Mutations in a nanobody designed against a MoaD/ThiS family protein

Target, a MoaD/ThiS family protein from Methanococcoides: MSTTIKVKIFPDTPDGQAINVPDGSTYEDLLNVMDINQELVILLNDGKAVPIDDVVIEGTVTILKAISGG

Starting nanobody, numbered sequentially along the chain: QVQLVESGGGLVQAGGSLKVSCAASGRPVSDYYMAWFRQAPGKEREFVSGIFNSDVSAYADSVKGRFTISRDNTKNTVSLQMDSLKPEDTAVYYCAAMRPRGLSLFSVSSMDYWGQGTQVTVSS

Here is the predicted structure of the unmutated complex.
Amino acid sequence: MSTTIKVKIFPDTPDGQAINVPDGSTYEDLLNVMDINQELVILLNDGKAVPIDDVVIEGTVTILKAISGG
Amino acid sequence: QVQLVESGGGLVQAGGSLKVSCAASGRPVSDYYMAWFRQAPGKEREFVSGIFNSDVSAYADSVKGRFTISRDNTKNTVSLQMDSLKPEDTAVYYCAAMRPRGLSLFSVSSMDYWGQGTQVTVSS
């Protein structure tokens, strides 16, 4: 079974893409699949910050690049 | 270096189905995130579907539920099954590959390798 979410990476892909993840996947699992270093990003689900160890739920996940010094 | 060759394009009536395929050579498809893009006359090339190294797939909203991407590591191919086709799906479909690297989704600027494209025409 899978859960469909919309994933956006700000500022690179503001339109986002629909991604199917296995049910029970965490936001950390999503970042690992996408080869994204969790230390470099902040995750929002429908505008609210989420812990990376939470189970993914329906919504629009926005991945914000955390840019040091910039 | 990987070389990508698309096939399977053609003319199909609206509501019909078509499968396009991408054969890779030089490197295994499993080394890359693989994607399909398309470009209609007068429009910019746009993302259609992608597949990560896992079973996880991504889709543009406009094709979600109608198109299915798959990868066959044994045949070294990536395919796009297109169902419920609409005239708006008429475009040249391009296979593309990117090396996995952080902070990216499937975008034209993030793709490292491109095929030559295959024409899909959906008549009403």
């Amino acid at each position: 079974m899978s859960t469909t979410i919309k994933v956006k990476i700000f500022p690179d892909t503001p339109d986002g893409q629909a991604i199917n993840v296995p049910d029970g996947s965490t936001y950390e699992d999503l970042l690992n699949v996408m080869d994204i270093n969790q230390e470099l990003v902040i995750l929002l689900n429908d505008g609210k910050a989420v812990p990376i160890d939470d189970v993914v739920i329906e919504g629009t996940v926005t991945i914000l690049k955390a840019i040091s010094g910039g | 270096q990987v070389q990508l060759v698309e096939s399977g394009g053609g003319l199909v009536q609206a509501g019909g189905s078509l499968k396009v395929s991408c054969a890779a050579s030089g490197r295994p498809v499993s080394d890359y995130y693989m994607a399909w893009f398309r470009q209609a006359p007068g429009k910019e090339r746009e993302f259609v579907s992608g597949i990560f190294n896992s079973d996880v797939s991504a889709y543009a909203d406009s094709v979600k539920g109608r198109f299915t991407i798959s990868r066959d590591n044994t045949k070294n191919t990536v395919s796009l099954q297109m169902d419920s086709l609409k005239p708006e799906d008429t475009a040249v479909y391009y296979c593309a590959a990117m090396r996995p690297r952080g902070l990216s989704l499937f975008s034209v600027s993030s793709m490292d390798y491109w095929g030559q494209g295959t024409q899909v025409t959906v008549s009403s």

All structures and binding outcomes were computational predictions rather than measurements.

(1) The binder with p.Tyr33Ile and p.Ser107Glu was predicted to underperform the starting design, which remained the incumbent. In CDR1, Tyr33 had rested against target Met34 and hydrogen-bonded to the backbone of Val33, Met34 and Asp35, whereas Ser107 in CDR3 had no stable contact. The variant could not be placed reliably on the target. Isoleucine cannot supply those hydrogen bonds, but the added charge may also have contributed.

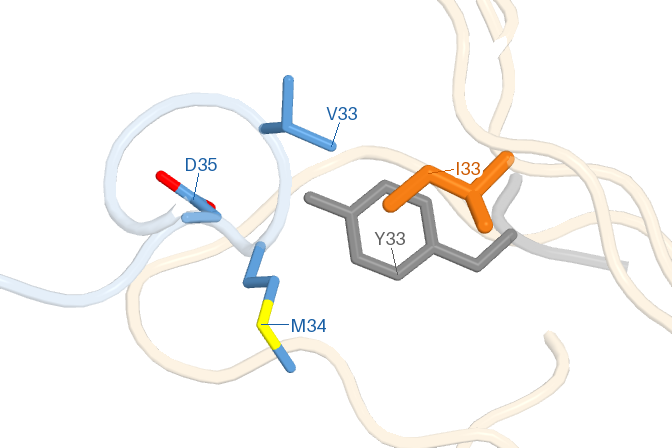
Binder p.Tyr33Ile beside target Val33, Met34 and Asp35, with the old side chain gray, the new one orange and target residues blue. Here and below, any dashes link polar atoms that lie close in one sampled model; the discussion ignores those that don't recur across predictions.

(2) The p.Leu103Asn variant was a comparable hit to the incumbent in the predictions and was not retained. Leu103 in CDR3 had packed against target Lys65; asparagine only grazed Lys65 and Asp12, and binder Tyr33 lost its contacts with target Met34. The leucine packing therefore appeared dispensable.

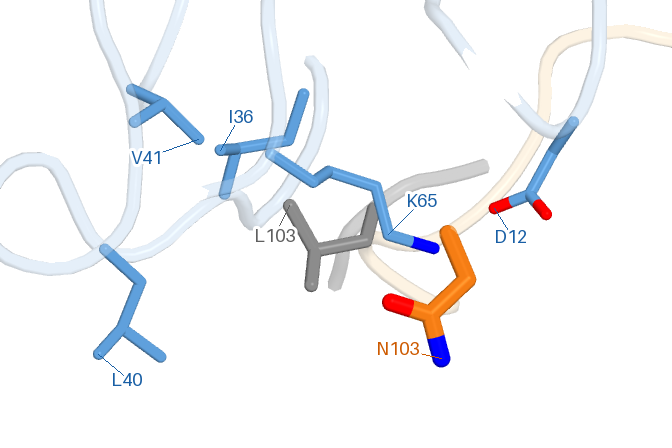
Binder p.Leu103Asn among target residues including Asp12, Ile36 and Lys65.

(3) For predicted binding, p.Leu105Gln made the binder inferior to the incumbent. Leu105 in CDR3 had nestled among target Val7, Ile9, Thr13, Gln17 and Met34. Glutamine kept only the polar partners, Thr13 and Gln17, suggesting that an amide was poorly suited to the hydrophobic part of this patch. Elsewhere, binder Ser54 gained contact with target Val33, while binder Tyr33 lost its hydrogen bond to Met34.

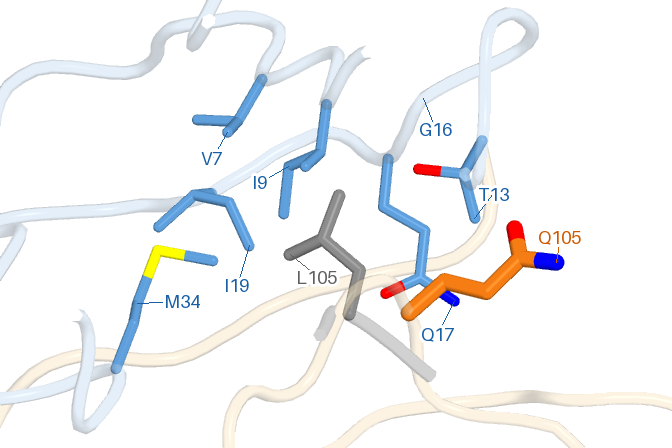
Binder p.Leu105Gln among target residues including Val7, Ile9, Thr13, Gln17 and Met34.

(4) The binder with p.Phe106Tyr was expected to underperform the incumbent. Phe106 in CDR3 had lain against target Gln17 and hydrogen-bonded to it through its own backbone. Although tyrosine preserved the ring, no dependable binding mode emerged, so the site may have accommodated the extra hydroxyl poorly.

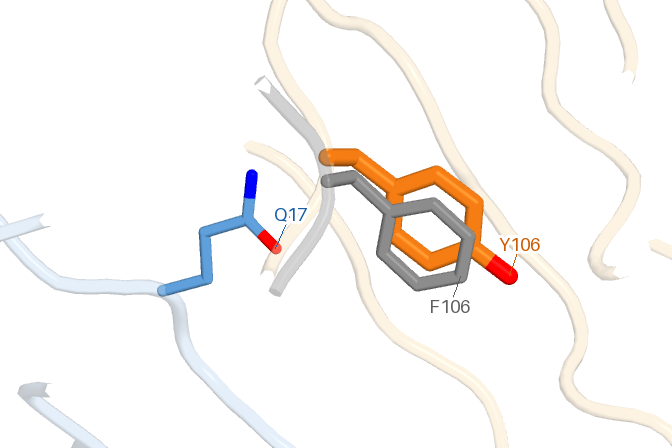
Binder p.Phe106Tyr beside target Gln17.

(5) The variant combining p.Phe52Leu and p.Phe106Leu was computed to be a far weaker hit than the incumbent. Phe52 in CDR2 had covered target Ile19, Val33 and Met34, while binder Phe106 had met target Gln17. With both rings replaced, the binder's position was uncertain. Leucine is hydrophobic but lacks a broad, flat face, which could have mattered at either site.

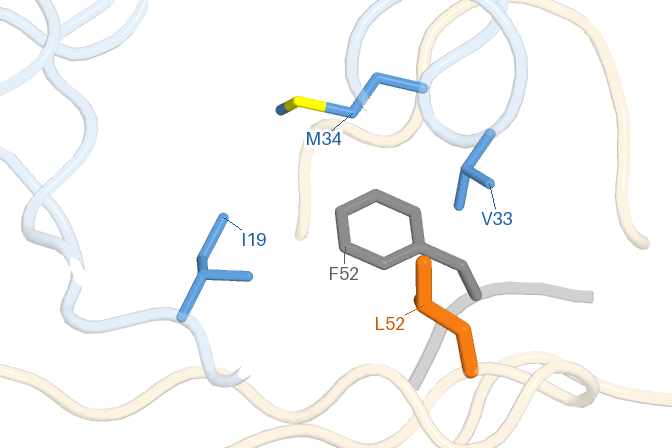
Binder p.Phe52Leu beside target Ile19, Val33 and Met34.

(6) In modelled binding, p.Phe52Asn made the binder far inferior to the incumbent. A small polar amide replaced the ring that had packed against target Ile19, Val33 and Met34, and no reliable complex was obtained. This nonpolar surface presumably needed a substantial hydrophobic partner.

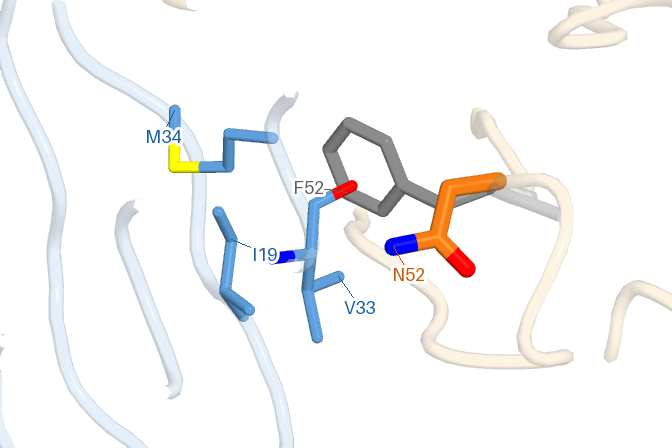
Binder p.Phe52Asn, overlaid on the earlier design's pose, with target Ile19, Val33 and Met34.

(7) The binder with p.Phe106Gln was predicted to underperform the incumbent by a wide margin. A flexible polar chain took the place of the ring next to target Gln17, and the variant had no well-defined placement. Together with the tyrosine and leucine variants, this suggested a preference for a nonpolar aromatic side chain, even though the backbone hydrogen bond was in principle open to all of them.

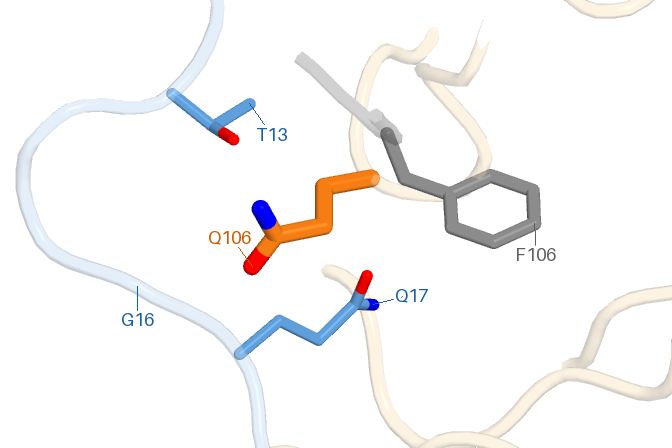
Binder p.Phe106Gln beside target Thr13, Gly16 and Gln17.

(8) The p.Ser107Lys variant was a stronger predicted hit than the incumbent and replaced it. Where serine had made no lasting contact, lysine hydrogen-bonded to the backbone of target Asp12, although binder Tyr33 ceased packing against target Met34. Greater reach and a positive charge near an acidic residue plausibly helped, and the glutamate of variant 1 may conversely have been repelled.

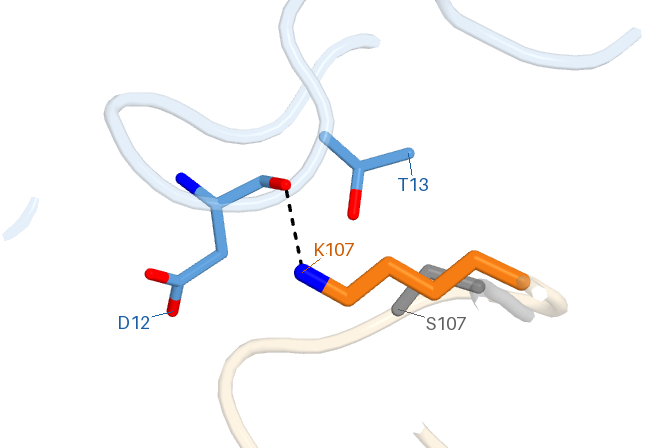
Binder p.Ser107Lys beside target Asp12 and Thr13.

(9) In terms of expected binding, p.Ser57Asp made the binder far inferior to the new incumbent. Ser57 in CDR2 had formed a main-chain hydrogen bond with Asn20 on a target strand; with aspartate, the binder's orientation was unresolved. A backbone contact alone did not explain this sensitivity, though aspartate's charge or low strand propensity may have disturbed the pairing.

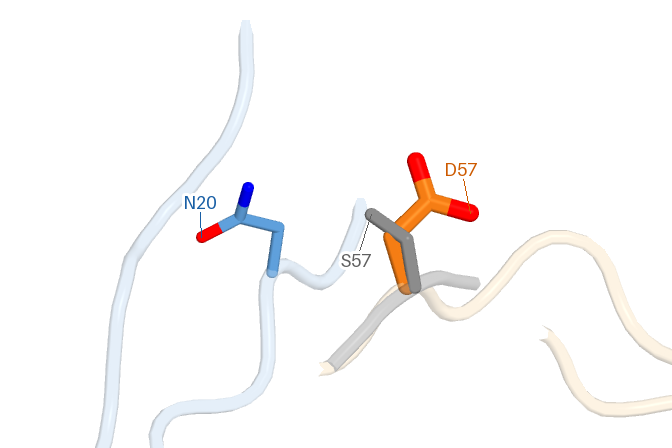
Binder p.Ser57Asp, overlaid on the earlier design's pose, with target Asn20.

(10) The binder with p.Ser54Thr, p.Ser57Asp, p.Leu103Tyr and p.Leu105Ile was predicted to underperform the incumbent severely. Binder Ser54 had brushed target Val33, Ser57 had paired with target Asn20, Leu103 had met target Ile36 and Lys65, and Leu105 had occupied its hydrophobic patch. No trustworthy arrangement was found for the variant. Because p.Ser57Asp had been highly unfavorable alone, little could be inferred about the other mutations.

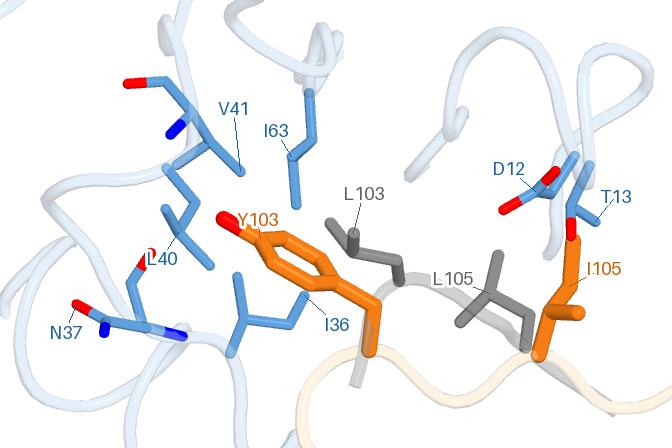
Binder p.Leu103Tyr and p.Leu105Ile, overlaid on the earlier design's pose, with target residues including Asp12, Thr13 and Ile36.

(11) The variant with p.Arg101Ala and p.Ser104Gly, both in CDR3, was modelled as a stronger hit and became the incumbent. Arg101 had only skimmed target Met34 and Asp35, whereas the backbones of Ala101 and neighboring Gly102 gained hydrogen bonds to Asp35. Position 104 remained in light contact with target Ile9, exchanging Thr13 for Met34 and Ile36. Binder Leu105 gained packing with target Ile19, while binder Leu103 loosened from target Lys65. Smaller side chains may have let the loop settle closer, but neither mutation was tested alone.

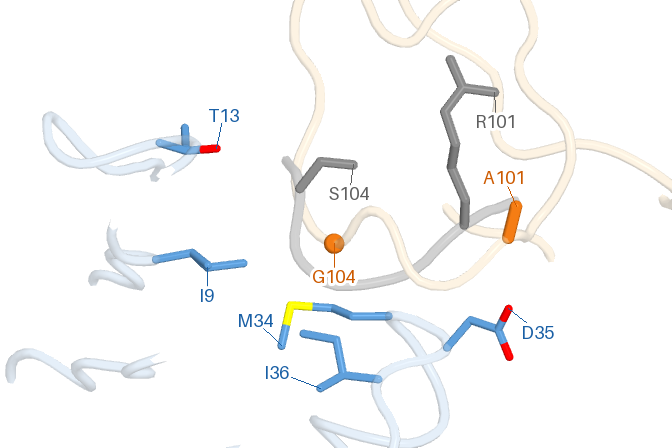
Binder p.Arg101Ala and p.Ser104Gly with target Ile9, Thr13, Met34, Asp35 and Ile36.

(12) For predicted binding, p.Ser57Thr made the binder superior to the incumbent, and it was carried forward. Threonine kept the main-chain pairing with target Asn20 but lost the side-chain hydrogen bond that serine had by then made to it. Binder Val56 gained contact with target Val21, and binder Phe52 lost contact with target Ile19. The β-branched threonine possibly favored the extended backbone needed alongside the target strand.

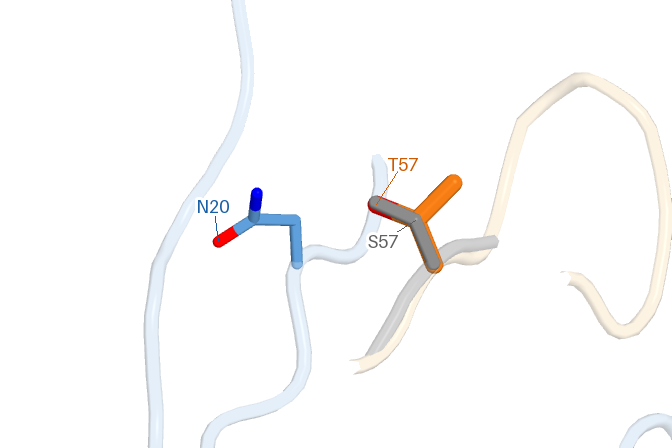
Binder p.Ser57Thr beside target Asn20.

(13) The binder with p.Leu103Phe was expected to underperform the incumbent greatly. Leucine had scarcely reached target Lys65, whereas phenylalanine packed against target Val21, Pro22, Ser25, Asp29, Leu30 and Val33 in a different binding orientation. The ring's broad contacts thus belonged to a rearranged complex and did not reinforce the existing interface.

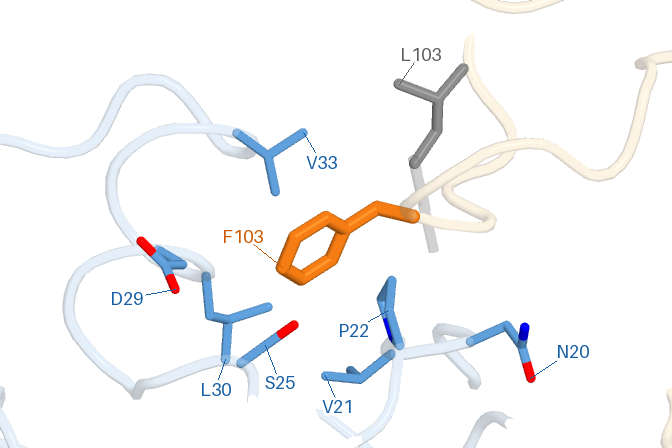
Binder p.Leu103Phe, with the old binder overlaid on the new pose, among target residues including Val21, Pro22, Leu30 and Val33.

(14) The p.Tyr59Phe variant was computed to be a weaker hit than the incumbent. This CDR2 position kept its main-chain hydrogen bond with target Ala18 and, without the hydroxyl, gained packing against Ala18 and Asn20. Binder Phe52 regained target Ile19, while binder Val56 lost target Val21. These exchanges did not clearly explain the decline.

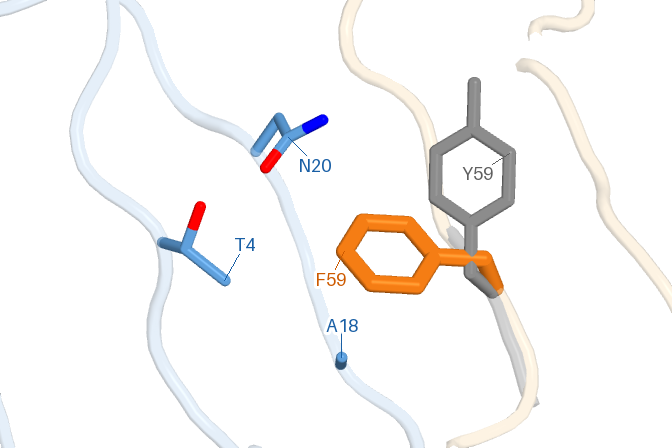
Binder p.Tyr59Phe beside target Thr4, Ala18 and Asn20.

(15) In modelled binding, p.Thr57Leu with p.Gly104Phe made the binder far inferior to the incumbent. Leu57 preserved the pairing with target Asn20, and Phe104, despite its size, made only glancing contact with target Ile9, Asp12 and Met34. Backbone hydrogen bonds from binder Ala101 to target Asp35 and from binder Gly102 to target Lys65 disappeared, as did the packing of binder Leu105 against target Ile19. Bulk at position 104 may have displaced CDR3, although a cost from Leu57 could not be excluded.

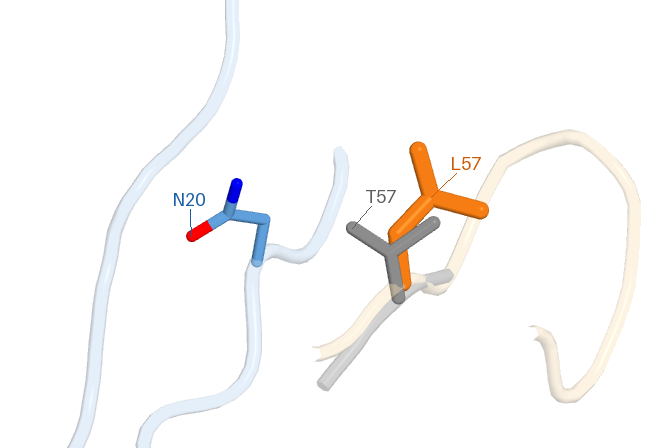
Binder p.Thr57Leu beside target Asn20.

(16) The binder with p.Tyr33His, p.Thr57Gln, p.Tyr59Phe and p.Leu103Phe was predicted to outbind the incumbent and succeeded it. His33 hydrogen-bonded to target Asp35, where tyrosine had bonded to the backbone of target Val33. Gln57 and Phe59 maintained the main-chain pairing with target Asn20 and Ala18, and position 103 traded a marginal contact with target Lys65 for one with Met34. Binder Val56 lost its packing with target Val21, and binder Pro100 and Ala101 lost their packing and hydrogen bond, respectively, with target Asp35. The contacts did not readily account for the gain. Both phenylalanine mutations had been unfavorable alone, suggesting that their effects depended on context.

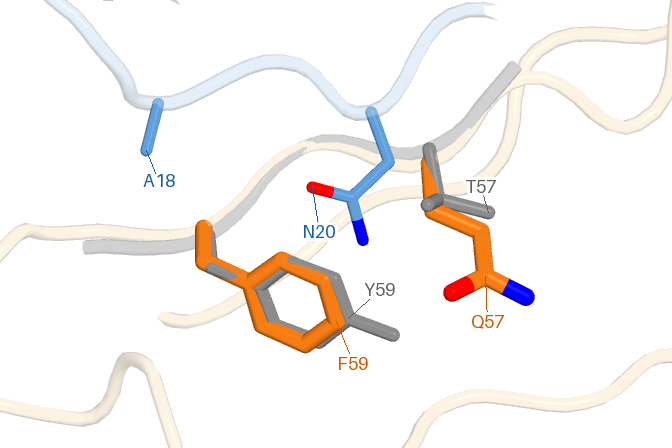
Binder p.Thr57Gln and p.Tyr59Phe beside target Ala18 and Asn20.

Variant 16 was the best design overall, with far better predicted binding than the start and a confidently modelled interface. It carried p.Tyr33His, p.Ser57Gln, p.Tyr59Phe, p.Arg101Ala, p.Leu103Phe, p.Ser104Gly and p.Ser107Lys.

Final sequence: QVQLVESGGGLVQAGGSLKVSCAASGRPVSDYHMAWFRQAPGKEREFVSGIFNSDVQAFADSVKGRFTISRDNTKNTVSLQMDSLKPEDTAVYYCAAMRPAGFGLFKVSSMDYWGQGTQVTVSS

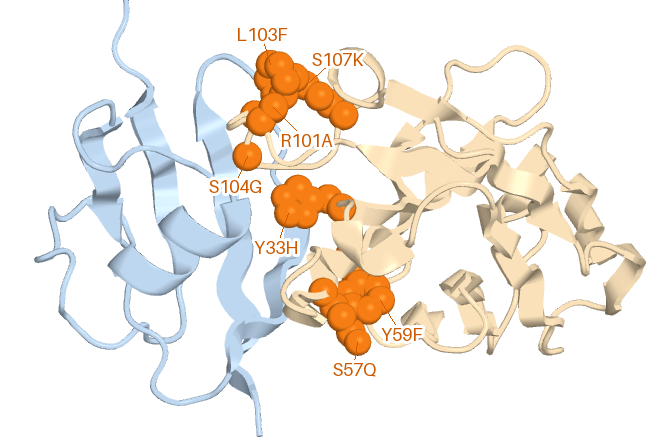
The final complex, with the target pale blue, the binder pale orange and side chains differing from the start as orange spheres.

The predictions favored a binder anchored by hydrophobic side chains: Leu105 against target Val7, Ile9, Ile19 and Met34, Phe52 against target Val33 and Met34, and Phe106 beside target Gln17. Polar replacements were disfavored at each, even tyrosine at 106. Binder positions 57 and 59 paired by backbone with target Asn20 and Ala18. Threonine suited 57 and aspartate did not, while Gln57 and Phe59 were favored only as part of a combination. From the framework, the unvaried Phe47 packed against target Gln17 and Asp61 formed a salt bridge with target Lys6.

Near the target's acidic loop residues, the predictions favored Lys107, which ultimately formed a salt bridge with target Asp12, and a hydrogen-bonding side chain at binder position 33, near target Asp35. They also favored small residues together at binder positions 101 and 104, with Gly104 finally pairing by backbone with target Met34. Added bulk in this part of CDR3 called for caution: Phe104 featured in a large predicted loss, and Phe103 was accommodated only alongside other mutations.